Fitting a minibinder to a MarR family regulator

A protein surface that mixes leucines with arginines poses an awkward chemical problem. A binder has to cover the greasy side chains while leaving the charged ones access to water or a polar partner. The site here is such a surface, on a MarR family transcriptional regulator from Actinomycetes, and the design is a 72-residue helical minibinder. All structures are computer models, and every effect on binding is predicted from them, not measured.

The target sequence: MIRGPDIERPSFMEEEVDREQSGSDLEAVTSAVLTASRVLVSISARSLAAAEDRLTLPQFRMLLVLGRAETKLVTLAERLAVNSSTAMRMADRLAAAGFLQREVNPHNRRETLLRLTDSGRQIVDEVSARRKAEIGAIISRMSPAKRRALIAAMKEFNEAAGEPPAHVPFPLGWPDTQAP

The starting binder: MSADDRDNEPDQLLLLIGVISFHRAIRDPGNRDAYRREARSIARYVLRESRSPVLRAAARALLRLIRRRFGS

Backbone model:
């Protein structure tokens, strides 16, 4: 009675099995990444939808562009690809809502500078904070060991995709000073 | 929040707004030109300002989609 295969397995058979398992693992990992991408897209879309309850997307776009620094009205209009009068009307509405403020440029009294108020910064950061909170809630259900493995895997994935590390130095080699 | 988080997250959100505007241009003929211009200007902004090669590639793809759908 033949209990199992008494067929001698040639080395070519072992290579074919290894190739089949490797191909199966690749398909499984690819499917897992596609599923995770749907989760991340959903989180981002819902966060933008929540922001739209308070601001139109063009208004939110203006706040995102104003982001981190004072900006001349002319520069903002260029970045938004609208004329100066359109940019001014949008800025007036957001200023009336308390999300940005206008200041006279101290170096040129004919120029208007625009920057986010604390409330404007808060509404922009709220979208990012919501995304981070949702991702964090998912991650908190993973063991610490799996979180570390995920970090390592995602770093390698991002590098393979050509996405640079988050800390990219300034073009003139401005260092990330004060090493830990 | 770190400077790296600000750079990448705003650009990603902007690109998503651009995709939404592209979709709205298709669905709302009465506001097509406004939505199309918004989608195009966002994509060009991300191409110019983003440090993310992935987001710049997505922005180039969006510009191609806009051109195919609307002729510019």
């Amino acid at each position: 009675m033949i209990r199992g295969p008494d067929i001698e397995r040639p080395s070519f058979m072992e290579e074919e099995v290894d190739r089949e398992q490797s191909g199966s693992d690749l398909e499984a990992v690819t499917s897992a990444v596609l599923t995770a991408s749907r989760v991340l897209v959903s989180i981002s879309a819902r966060s933008l939808a929540a922001a739209e309850d308070r601001l139109t997307l063009p208004q939110f776009r203006m706040l995102l562009v104003l982001g981190r620094a004072e900006t001349k009205l002319v520069t903002l209009a260029e970045r938004l690809a609208v004329n100066s009068s359109t940019a001014m009307r949008m800025a007036d509405r957001l200023a009336a809502a308390g999300f940005l403020q206008r200041e006279v440029n101290p170096h040129n009294r004919r120029e208007t500078l625009l920057r986010l108020t604390d409330s404007g910064r808060q509404i922009v950061d709220e979208v990012s904070a919501r995304r981070k909170a949702e991702i964090g809630a998912i991650i908190s259900r993973m063991s610490p060991a799996k979180r570390r493995a995920l970090i390592a895997a995602m770093k390698e994935f991002n590098e393979a995709a050509g996405e640079p590390p988050a800390h990219v130095p300034f073009p003139l080699g401005w260092p990330d000073t004060q090493a830990p | 929040m770190s400077a790296d988080d600000r750079d990448n997250e705003p650009d990603q959100l902007l690109l998503l707004i651009g995709v939404i505007s592209f979709h709205r241009a298709i669905r709302d003929p009465g506001n097509r030109d406004a939505y199309r211009r918004e989608a195009r200007s966002i994509a060009r902004y991300v191409l110019r300002e983003s440090r993310s090669p992935v987001l710049r590639a997505a922005a180039r793809a969006l510009l191609r989609l806009i051109r195919r759908r609307f002729g510019s």

At the outset, the binder's first helix lays L13, L14, L16, I17 and I20 across a patch that includes target L48, L57 and L64. Its second helix meets target R61, V65 and R79, and the start of its third touches a target loop at E163 and P164. Each step mutates the working design, meaning the best binder so far.

Step 1 is R6E/I17M. Binder R6 lies against the like-charged target R68, and I17 rests on target L48 and L57. The pair ranks worse and is dropped. E6 finds no steady partner, while M17 touches target L48, F60, R61 and L64 but leaves L57. Methionine may fit less well, though either mutation could be responsible.

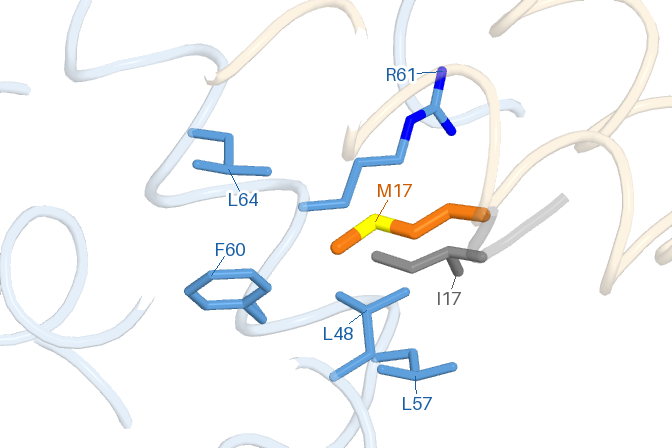
I17M among target L48, L57, F60, R61 and L64, with the old side chain gray, the new one orange and target residues blue. Here and below, any dashes link polar atoms that lie close in one sampled model; some don't hold up in repeat predictions, and the text doesn't count them.

Step 2 tries M1L/D4F/D5N/E38T. Binder M1 and D5 have no steady contacts, D4 grazes target V168, and E38 in the second helix brushes target L57, P58 and R61. Predicted affinity is far lower, so the starting design stays. The variant cannot be placed on the target with confidence, leaving no contacts to explain the loss.

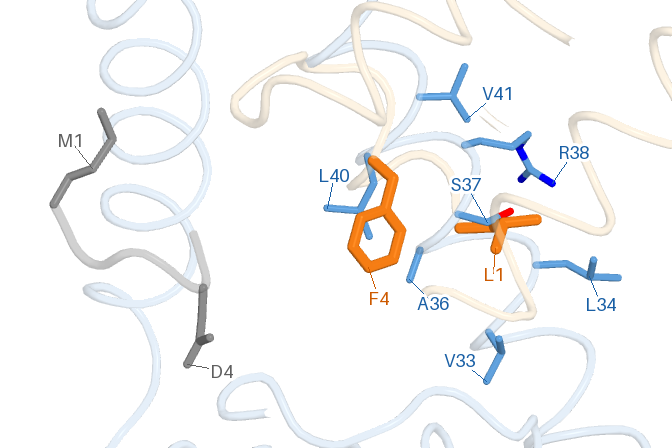
D4F and M1L, overlaid on the earlier design's pose, near target L34, S37, R38 and V41.

Step 3 makes D7N/N31R, in the first helix and a loop. Neither original residue touches the target steadily. The variant ranks better and becomes the working design. N7 and R31 make no steady contacts either, so the interface does not explain the gain.

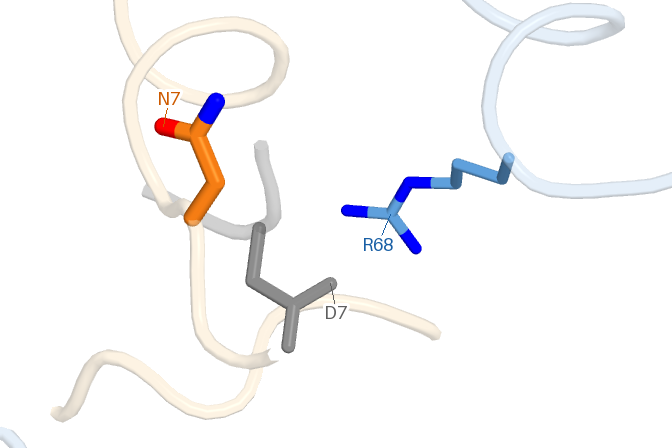
D7N beside target R68.

Step 4 is P10I, at a first-helix proline that only skims target L64. Predicted affinity is higher, and the mutation is kept. I10 sits against target L64, G67 and R68, and binder N7 now reaches R68 too, although binder N8 and E9 lose some contacts. The added packing may help, as may removing a proline, which tends to strain a helix.

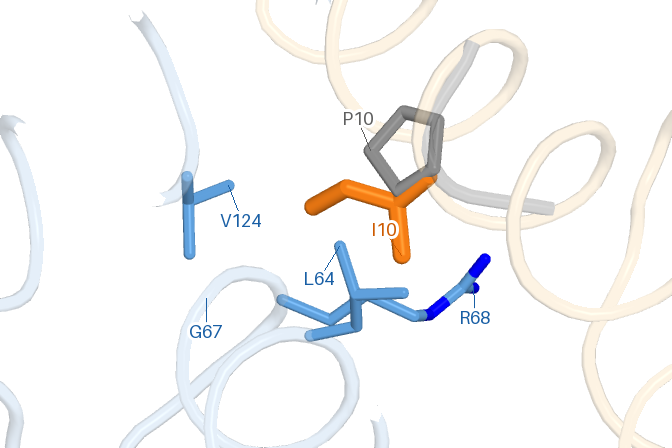
P10I with target L64, G67, R68 and V124.

Step 5 combines D4L/D5K/I10M/I20V. Binder D4 hydrogen-bonds to target H167, and D5 grazes A166 and H167. I10 holds the contacts just described, while I20 rests on target L57. This set ranks far worse and is discarded. No reliable binding arrangement emerges, and the damage cannot be assigned to one mutation.

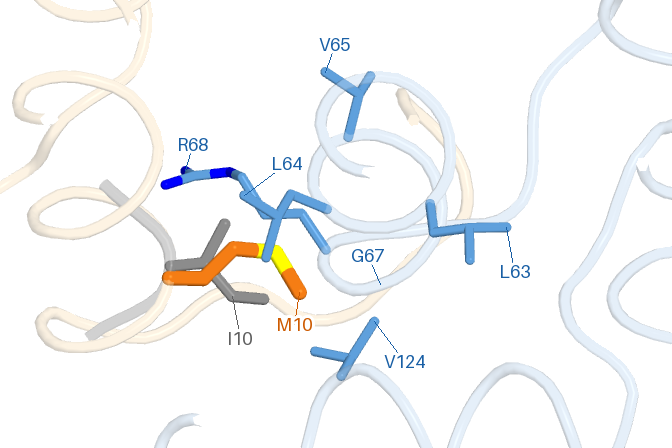
I10M, overlaid on the earlier design's pose, near target L64, G67, R68 and V124.

Step 6 brings S2V/L13W/I17W/Y45A. Binder S2 skims target H167, and L13 touches target L64, V127 and R131. I17 meets target L48, L57 and R61, while Y45 lies on target V65, R68 and R79. Predicted affinity is much lower, and nothing is kept. W13 spreads to target S44, S47, L48 and S128, but W17 loses L48 and A45 merely brushes R79. Binder I20 and S41 also lose contacts. The bulky tryptophans may pry the surfaces apart, or the missing tyrosine ring may be the larger cost.

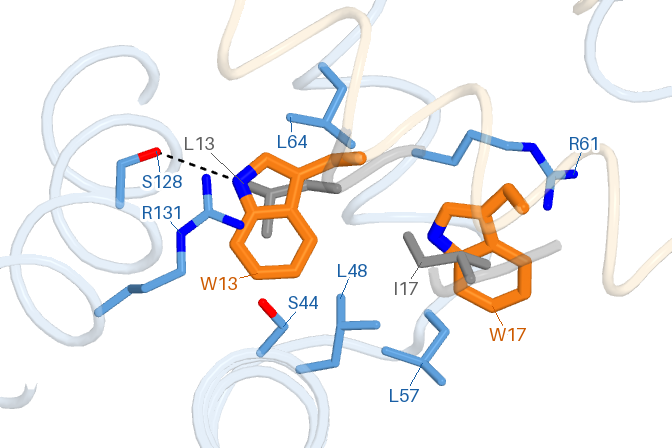
L13W and I17W amid target S44, L48, L57, R61, L64, S128 and R131.

Step 7 takes I20V alone, shortening a side chain that leans on target L57. The ranking is about the same, and I20 stays. Valine still reaches L57, which suggests that isoleucine's extra carbon adds little.

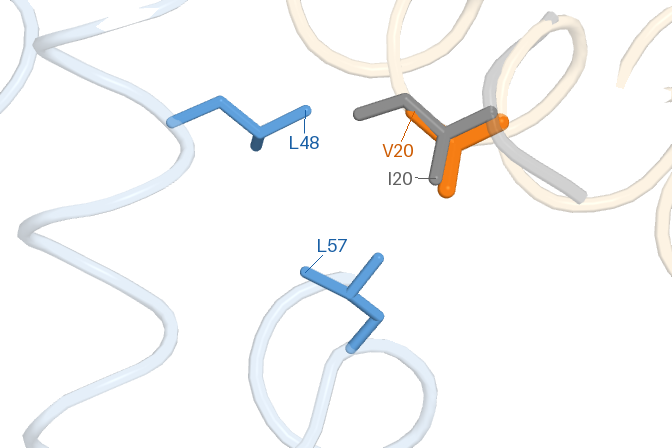
I20V next to target L48 and L57.

Step 8 isolates I17M, where isoleucine contacts target L48, L57 and R61. It ranks far worse and is rejected. M17 keeps those partners and adds F60, but binder I20 comes off target L57 and binder E9 loses its hydrogen bond to target S128. The compact, branched isoleucine probably seats the helix better than a long, flexible chain does. Touching more residues need not mean fitting better.

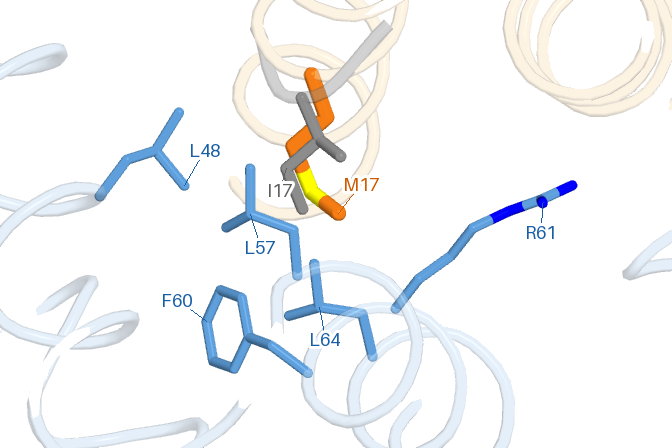
I17M with target L48, L57, F60, R61 and L64.

Step 9 is I10T/S41A. Binder I10 covers target L64, G67 and R68, and S41 hydrogen-bonds to target R61. Predicted affinity hardly moves, so the working design stands. T10 retains only L64 and A41 cannot make the hydrogen bond, while binder Y45 trades packing against target R68 for a hydrogen bond to it. Unless these effects offset each other, step 4 may owe more to losing proline than to gaining isoleucine.

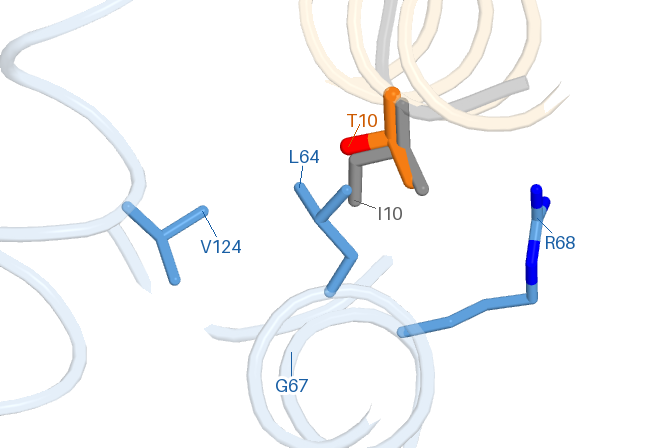
I10T near target L64, G67, R68 and V124.

Step 10 tests N7Q/E49D. Both binder residues meet target R68, N7 through packing and E49 through a backbone hydrogen bond. The result is a far lower predicted affinity, and the pair is dropped. Q7 has no steady contact, D49 only grazes target R68 and R79, and the binder shifts, with I17 leaving target R61. Side-chain length seems to matter at one or both positions, since the chemical groups are unchanged.

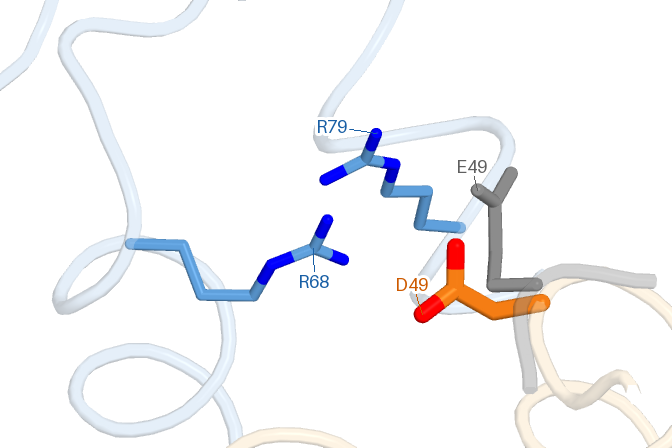
E49D with target R68 and R79.

Step 11, R24Y, replaces an arginine that forms a salt bridge with target E52. It ranks worse, so arginine remains. Y24 has no steady partner, and binder I17 loses target L57. A new salt bridge from binder E38 to target R61 apparently does not make up for these losses.

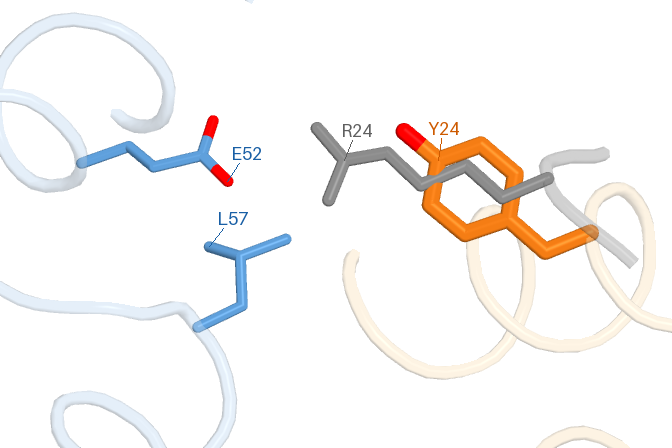
R24Y near target E52 and L57.

Step 12 introduces R6Y/Q12H/L13D/I20V along the first helix. Binder R6 now just skims target G67, and Q12 hydrogen-bonds to target R131. L13 touches target L64, V127 and R131, and I20 meets L57. Predicted affinity is higher, and all four mutations are carried forward. Y6 hydrogen-bonds to target R121 and D125, while H12 bonds to target S44 and lies against R131. D13 forms a salt bridge with R131 and touches target F60 and L64, and V20 keeps L57. Giving R131 a counter-charge plausibly repays the loss of a leucine, but no single mutation can take the credit. Only I20V has been tried alone, with little effect.

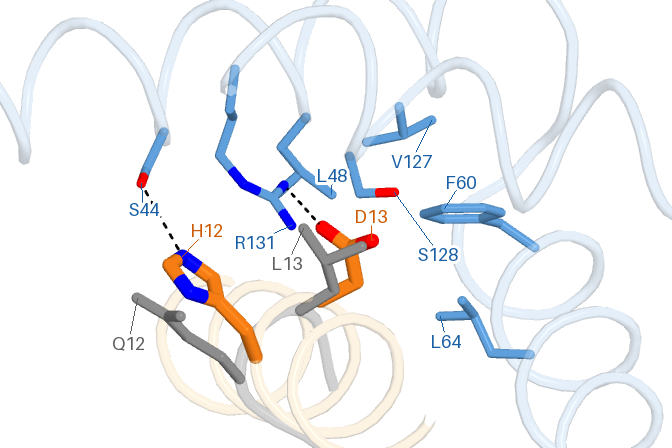
L13D and Q12H among target S44, F60, L64, V127 and R131.

Step 13 is M1W/Y45F. Binder M1 has no steady contact, and Y45 lies on target V65, R68 and R79. The variant ranks about level and is not adopted. W1 reaches target K132, and F45 keeps the tyrosine's partners, suggesting that the ring matters more than its hydroxyl.

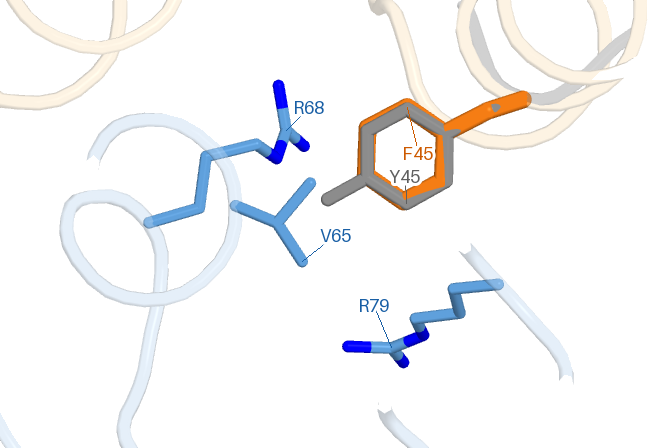
Y45F with target V65, R68 and R79.

Step 14 makes Y6F, at the tyrosine that hydrogen-bonds to target R121 and D125. Predicted affinity is essentially unchanged, and Y6 stays. F6 gives up those bonds and settles against target G67, R121 and V124. Either the bonds contribute little or the new packing replaces them.

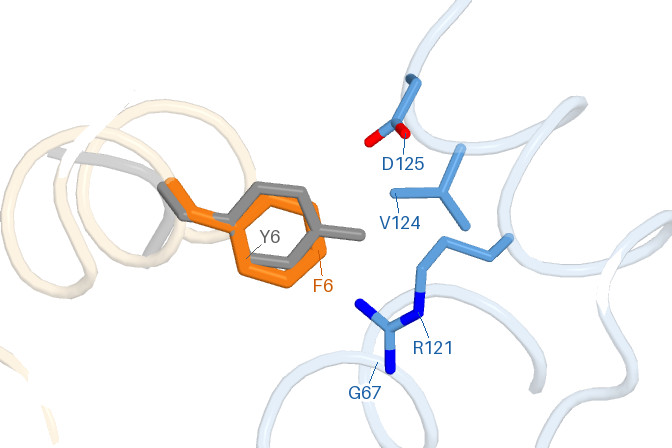
Y6F among target G67, R121, V124 and D125.

Step 15 pairs L14V/R24K. Binder L14 contacts target R61 and L64, and R24 bridges to target E52. The variant ranks worse and is set aside. K24 preserves the salt bridge, but V14 loses R61, and binder D13, L16 and Y45 each lose some packing. Valine's shorter reach is a plausible cause, though lysine cannot be cleared.

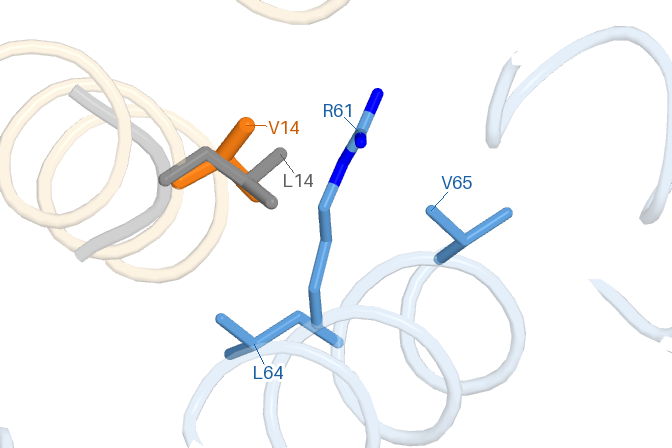
L14V beside target R61, L64 and V65.

The best design overall comes from step 12. It carries R6Y/D7N/P10I/Q12H/L13D/I20V/N31R and ranks far better than the start, with a confidently predicted interface.

Its sequence: MSADDYNNEIDHDLLLIGVVSFHRAIRDPGRRDAYRREARSIARYVLRESRSPVLRAAARALLRLIRRRFGS

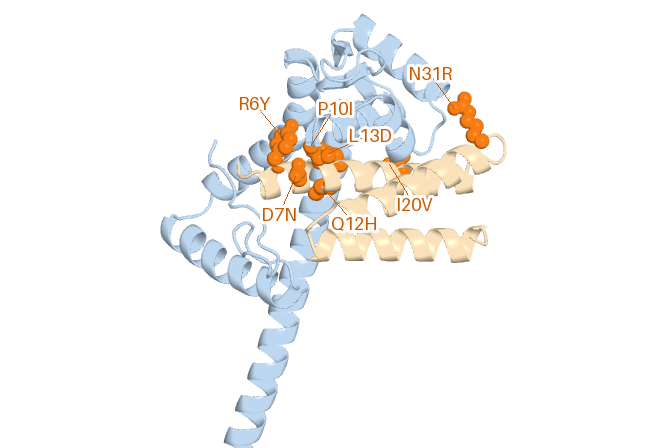
The whole final complex, with the target pale blue, the binder pale orange and side chains that differ from the start as orange spheres.

Against this target, the predictions favor a first helix with closely fitting aliphatic side chains over target L48, L57 and L64. That means isoleucine at binder position 17, probably leucine at 14, and isoleucine or valine at 20. Position 10 prefers isoleucine to proline and appears to tolerate threonine. Around this core, they favor binder R24 opposite target E52 and, as a group, an aromatic ring at 6 with H12 and D13 beside target R131. An aromatic ring at 45, along with N7 and E49, appears to suit the region around target R68.

The predictions disfavor methionine at 17 and tyrosine at 24. With less certainty about the individual cause, they also argue against tryptophans in the core, alanine at 45, changing the length of residues 7 and 49, and replacing the binder's D4 and D5 together.